Designing a minibinder against uracil-DNA glycosylase

A tryptophan, set in a loop near two prolines, is the most distinctive residue of this site on uracil-DNA glycosylase from Pseudomonadota. The binder is a helical protein of 94 residues. All structures here are computed, and each change in binding reflects how a model rates the predicted interface, with nothing measured.

Target sequence: MNDGRGRDPDCRRCRHLQITWQPERPYGCRAFGFRSKRLPALEVRLASGTPCLRFVARVREGASGEGGGKT

Starting design: SNKAFKILAKYFKKMLKEKNKFFKEARKNSVEETRKMKKKIRRKFEKMHDEMIDELEEQMDDEDDEEDRRLAIEVFDAAKDQTMDEMEEAIEAQ

The two are predicted to dock like this:
Amino acid sequence: MNDGRGRDPDCRRCRHLQITWQPERPYGCRAFGFRSKRLPALEVRLASGTPCLRFVARVREGASGEGGGKT
Amino acid sequence: SNKAFKILAKYFKKMLKEKNKFFKEARKNSVEETRKMKKKIRRKFEKMHDEMIDELEEQMDDEDDEEDRRLAIEVFDAAKDQTMDEMEEAIEAQ
Repeated sequence: MNDGRGRDPDCRRCRHLQITWQPERPYGCRAFGFRSKRLPALEVRLASGTPCLRFVARVREGASGEGGGKT
Repeated sequence: SNKAFKILAKYFKKMLKEKNKFFKEARKNSVEETRKMKKKIRRKFEKMHDEMIDELEEQMDDEDDEEDRRLAIEVFDAAKDQTMDEMEEAIEAQ
């Protein structure tokens, strides 16, 4: 039952996140192929009622000695 | 609001100019010089961050605008982080 802690994944740490450089819809998601005003995981939950299940973390986070995580 | 993404567009343009300059110059420089360029650009982005906050507060001082200001700052920070990661990847590929 770990769903309650990370209800929406952090797209800023997701491999699929794109910055579109379009101010009105500045985010994109390569996994779902849409652009959005808010982070894509939030848009998925608002549209479908379920959290994003396509999150794939960037490799460099949290690794000791390999380029530690930024918070 | 219309003002928030006009300000964001201004700063996106500034960020893209620095990003494009980095990748253009990186071809000519050693890894060491390219890392110095990355550090310098990070500092420029940090100054832009502060300037953007000031502009948002100056031009969008209504309390109803607070969420729009926060969203614009979040977008700027996400764009900054992605650009820094792209520059680091380019350095590591050298």

What does F12W do to the starting design? The binder's F12, in helix 1, rests against the target's W21, P23 and P26. The result is a large predicted loss. The binder shifts, and its new tryptophan keeps only W21, which suggests that the larger ring cannot settle among the prolines.

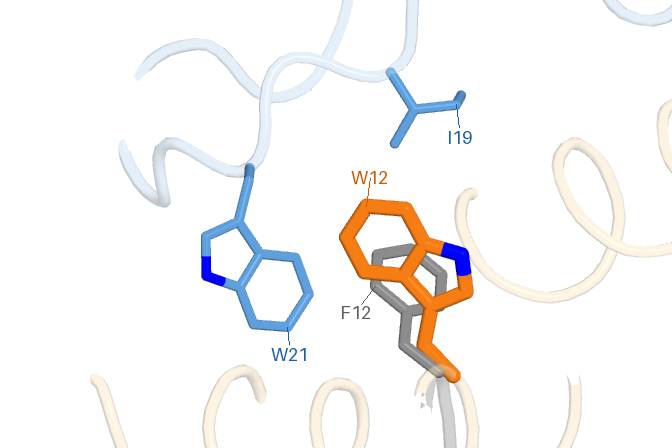
F12W near target I19 and W21, with the old binder laid onto the new pose, the old side chain in gray, the new one in orange and target residues in blue. In every panel, a dashed line is a polar contact in that particular model; a bond that most other predictions lack is treated as absent in the text.

How does E88R fare, at a helix 3 position with no lasting target contact? Predicted binding is essentially unchanged. The arginine hydrogen-bonds to the backbone of target V59 and lies against R60 and E61, but the binder's E92 loses its salt bridge to R60, so the effects may cancel.

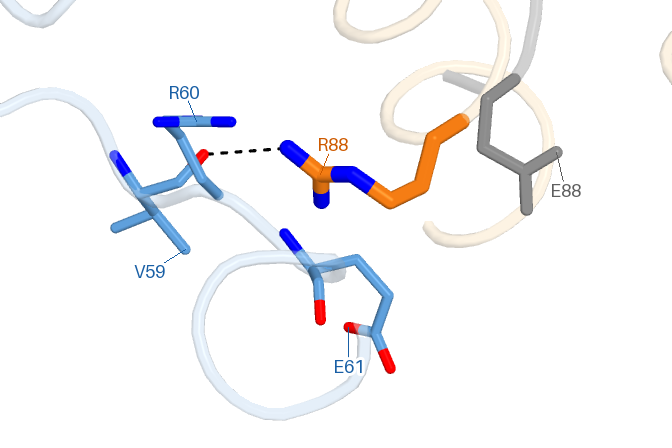
E88R with target V59, R60 and E61.

What follows from E67W, V75R and A79V together in helix 3? The binder's E67 grazes target R38, V75 meets target P26 and Y27, and A79 meets target I19 and W21. This variant underperforms badly in silico, and the model cannot place it reliably. Extra bulk or charge against a largely nonpolar surface is a plausible cause, but no single change can be blamed.

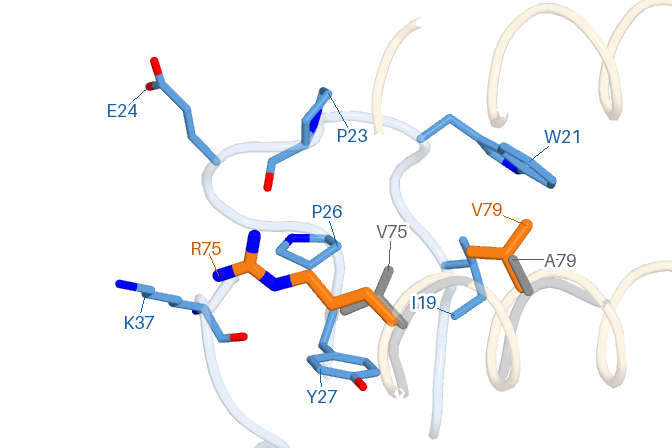
V75R and A79V laid onto the earlier design's pose, with target I19, W21, P23, E24, P26, Y27 and K37.

What happens with A9G, which removes a helix 1 methyl group lying against target P23? It brings a predicted gain and becomes the best design so far. Glycine only brushes P23, while in helix 3 the binder's D68 forms a salt bridge with target K37 and its L71 meets target K37 and R38. Glycine usually destabilizes a helix, but here it may let the binder settle slightly differently.

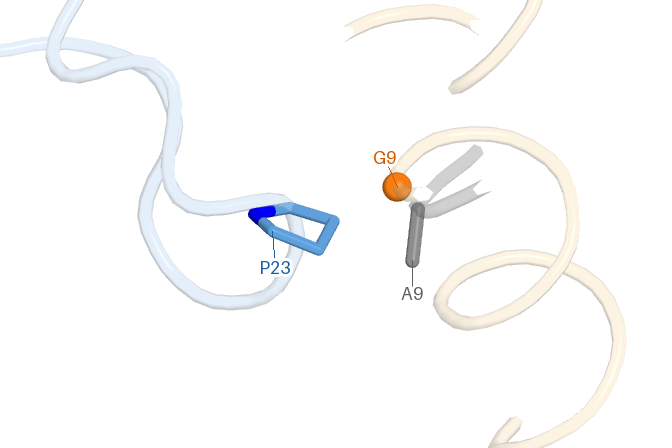
A9G beside target P23.

With A9G carried forward, how do K39D, A79F and D85W perform? The binder's K39, in helix 2, has no steady partner, A79 faces target I19 and W21, and D85 pairs with target R58. The predicted loss is large, and no dependable pose emerges. Crowding at 79 or removal of the salt bridge could each contribute.

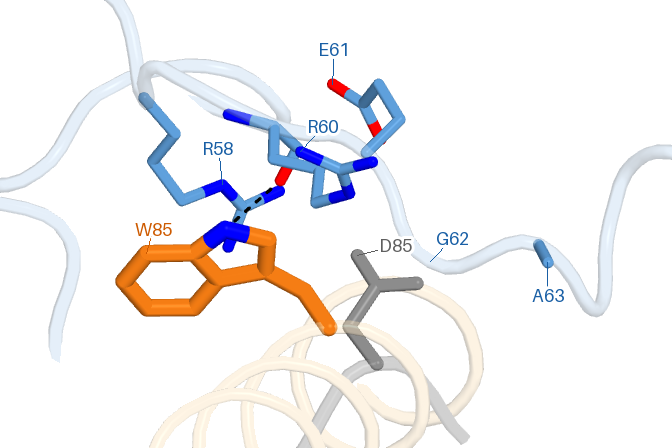
D85W with target R58, R60, E61, G62 and A63.

What about A79I alone, replacing the binder alanine that sits against target I19 and W21? It underperforms the best design so far by a wide margin in silico. Isoleucine touches the same residues, but the binder moves. The space probably suits little more than a methyl group, which also fits the variants with valine and phenylalanine here.

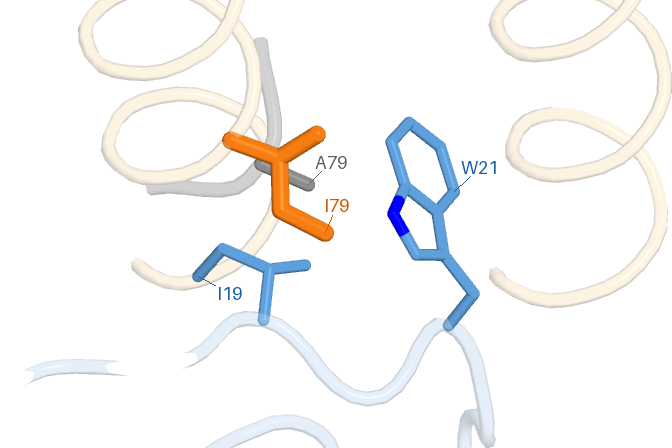
A79I with target I19 and W21.

Where do L8V, G9I and L71E lead? The binder's L8 and, lightly, G9 touch target P23, while L71 lies along target K37 and R38. They lead to a predicted loss. Although the glutamate forms a salt bridge with K37, the pose shifts, binder residues 8 and 9 now meet target W21, and the binder's F12 leaves P23. The new charge pair apparently cannot offset the rearranged packing.

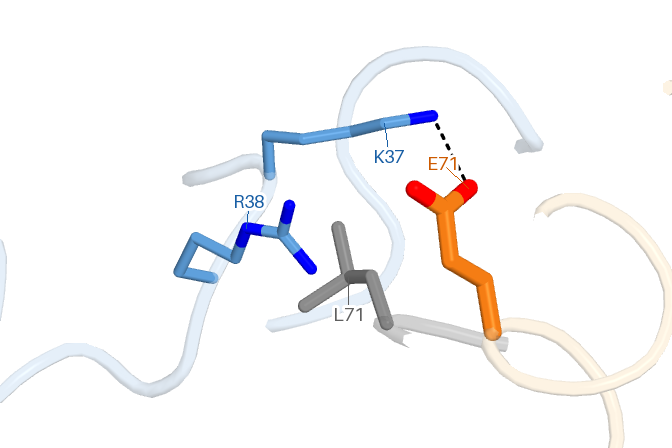
L71E with target K37 and R38.

What is the effect of F12Y, E88I and E89K? The binder's F12 now contacts target W21, Q22, P23 and P26, whereas neither glutamate holds on to the target. A large predicted loss follows, with no trustworthy pose. Tyrosine's hydroxyl may fit poorly in this nonpolar niche, in keeping with F12W, though the other changes cannot be excluded.

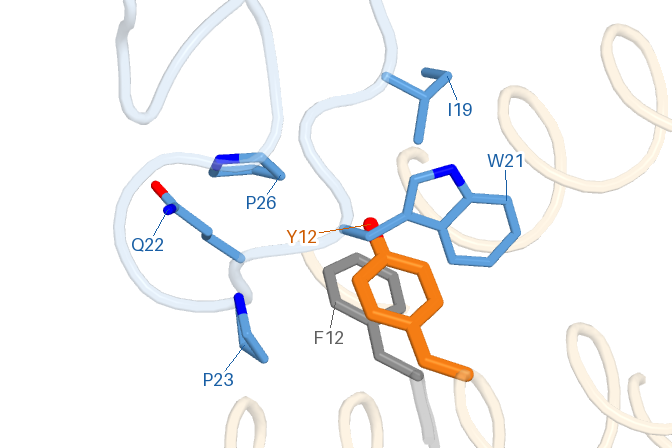
F12Y with target I19, W21, Q22, P23 and P26.

How does K39I fare, replacing a helix 2 lysine that has no regular target contact? In silico it performs on a par with the best design so far. Isoleucine finds no steady partner either, so the position seems to lie outside the interface.

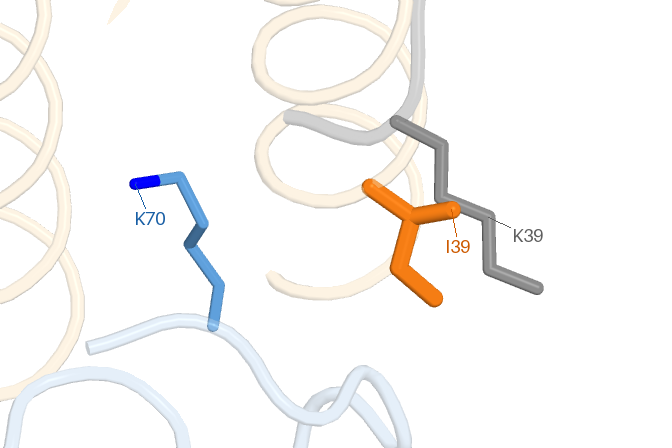
K39I with target K70.

What comes of V75A, A78V and Q82F in helix 3? The binder's V75 touches target P26 and Y27, A78 touches target R12, and Q82 lies on target I19 while hydrogen-bonding to the backbone of L17 and I19. The variant outperforms in silico and becomes the best design so far, with all three changes kept.

Alanine retains P26, valine reaches R12, Y27 and L39, and phenylalanine covers L17, I19 and R58 on the target. Broader nonpolar packing seems to outweigh losing the hydrogen bonds and a salt bridge between binder D77 and target R12, although the credit cannot be divided among the changes.

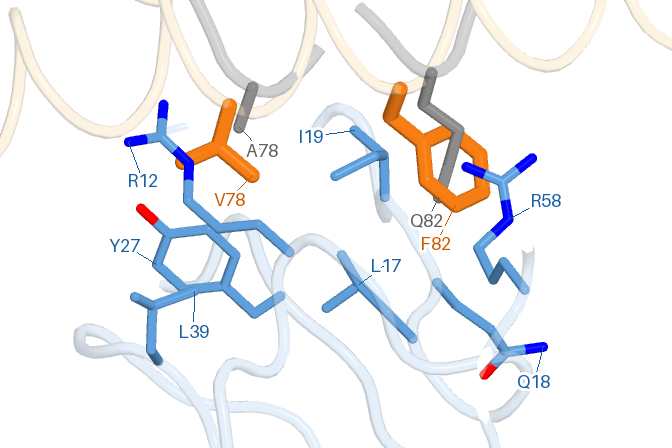
Q82F and A78V with target R12, L17, Q18, I19, Y27, L39 and R58.

From there, what do F5T, L16K and F82L do? The binder's F5 rests on target P23 and E24, L16 on target W21, and F82 on target L17, I19 and R58. Predicted binding holds level. The pose shifts, but threonine and lysine keep the old partners, leucine meets target L17, Q18 and I19, and the backbone of binder A75 hydrogen-bonds to target Y27. An aromatic ring appears dispensable at 5 and 82.

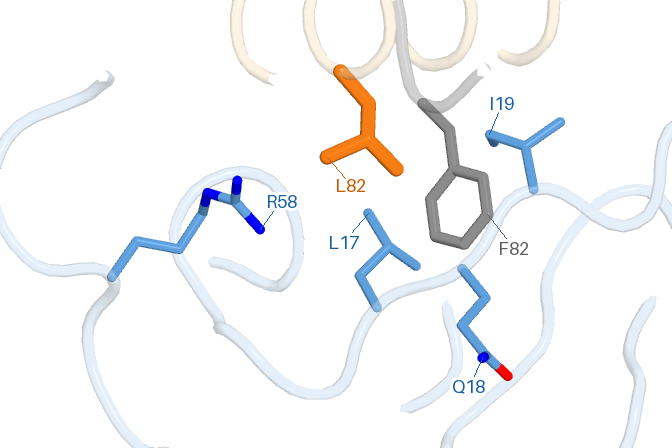
F82L with target L17, Q18, I19 and R58.

How does E88R behave in the present design, where the binder's E88 again lacks a stable contact? There is no appreciable predicted gain or loss. The arginine sits near the like charge of target R60, while the binder's D85 gains a salt bridge to R60, perhaps balancing the repulsion.

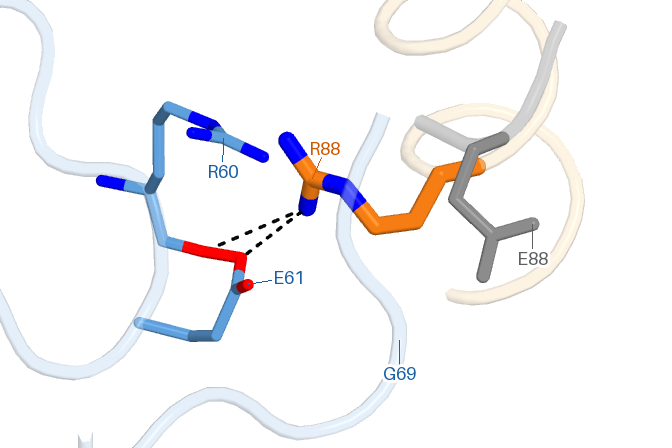
E88R with target R60, E61 and G69.

What does L16K do by itself, where the binder's leucine leans on target W21? The variant roughly matches the best design so far in silico. Lysine also lies against W21, and its hydrocarbon stem can presumably stand in for leucine.

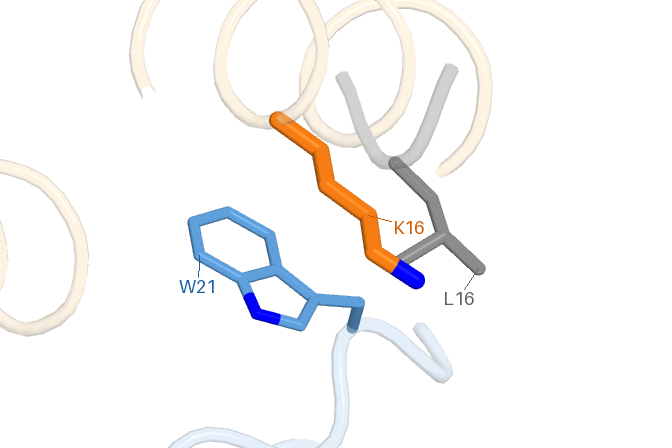
L16K beside target W21.

What results from F5V, G9R and E74Q? The binder's F5 contacts target P23 and E24, G9 skims P23, and E74 lightly touches target R12, Y27 and L39. The prediction hardly moves. Valine keeps the same partners, arginine lies on P23 and forms a salt bridge with E24, and glutamine hydrogen-bonds to Y27 and meets L39. The added contacts do not explain the flat result, but position 9 can evidently hold a long side chain in this setting.

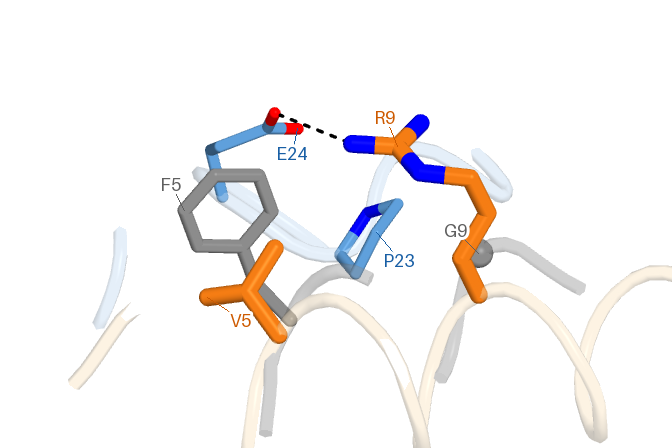
F5V and G9R with target P23 and E24.

How do L16V, A75L and D81E turn out? The binder's L16 touches target W21, A75 touches target P26, and D81 has no consistent partner. The variant underperforms severely in silico. Valine keeps W21, leucine meets target P26 and Y27, and glutamate stays unengaged, while the binder's F12 loses target Q22. Crowding at 75 is a reasonable suspect, given the earlier loss involving arginine there, but neither change is tested alone.

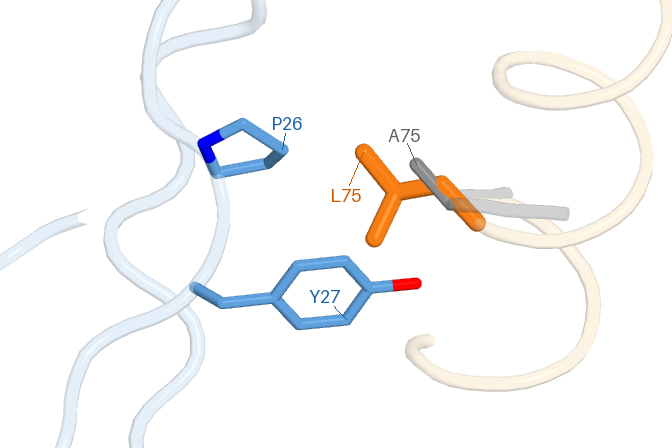
A75L with target P26 and Y27.

What does N20D do, at a helix 1 position without a steady target contact? It is neutral in silico. Aspartate makes no lasting contact either, so the added charge probably has little to act on.

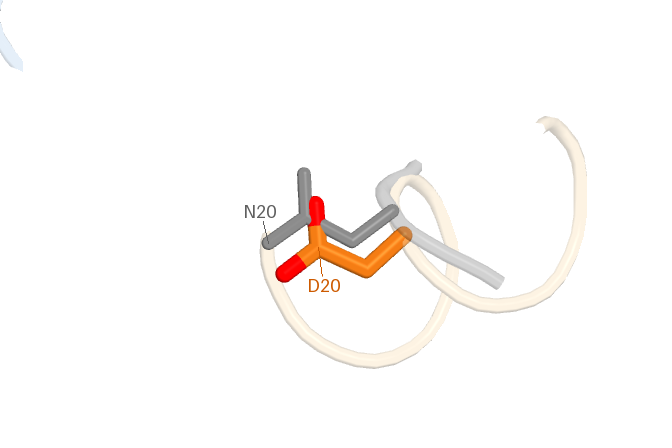
N20D, with no target residue close enough to be drawn.

The best design overall carries A9G, V75A, A78V and Q82F. It shows a large predicted gain over the start, and its interface is modelled with confidence.

Final design: SNKAFKILGKYFKKMLKEKNKFFKEARKNSVEETRKMKKKIRRKFEKMHDEMIDELEEQMDDEDDEEDRRLAIEAFDVAKDFTMDEMEEAIEAQ

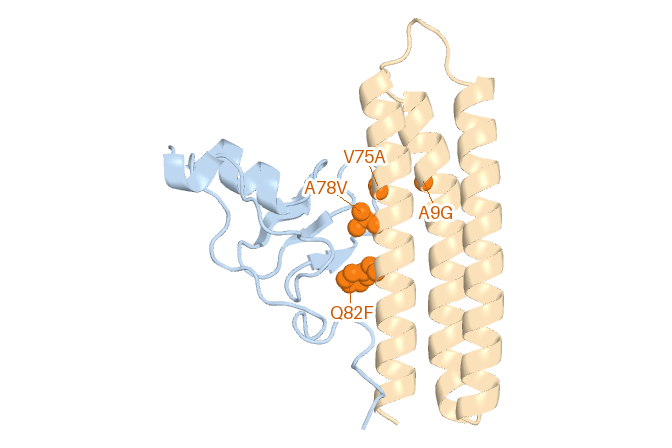
The final complex, with the target in pale blue, the binder in pale orange and side chains that differ from the start as orange spheres.

The predictions favor a close, mostly nonpolar fit around the target's W21, P23 and P26. In binder helix 1, that means phenylalanine at 12, flanked by L8 and M15. Glycine is favored over alanine at 9, though arginine is tolerated there alongside other changes, and positions 5 and 16 accept some variety.

In helix 3, the predictions favor alanine at 79 against target W21, and the combination of alanine at 75, valine at 78 and a larger hydrophobic residue at 82 over target L17 and I19. The binder's L71 lies along target K37 and R38, while its acidic E67, D68 and D85 pair with target R38, K37 and R58, respectively. The changes to avoid are a larger ring at 12, added bulk at 79 and, less certainly, a long side chain at 75. Single changes at binder positions 20, 39 and 88 offer no predicted benefit.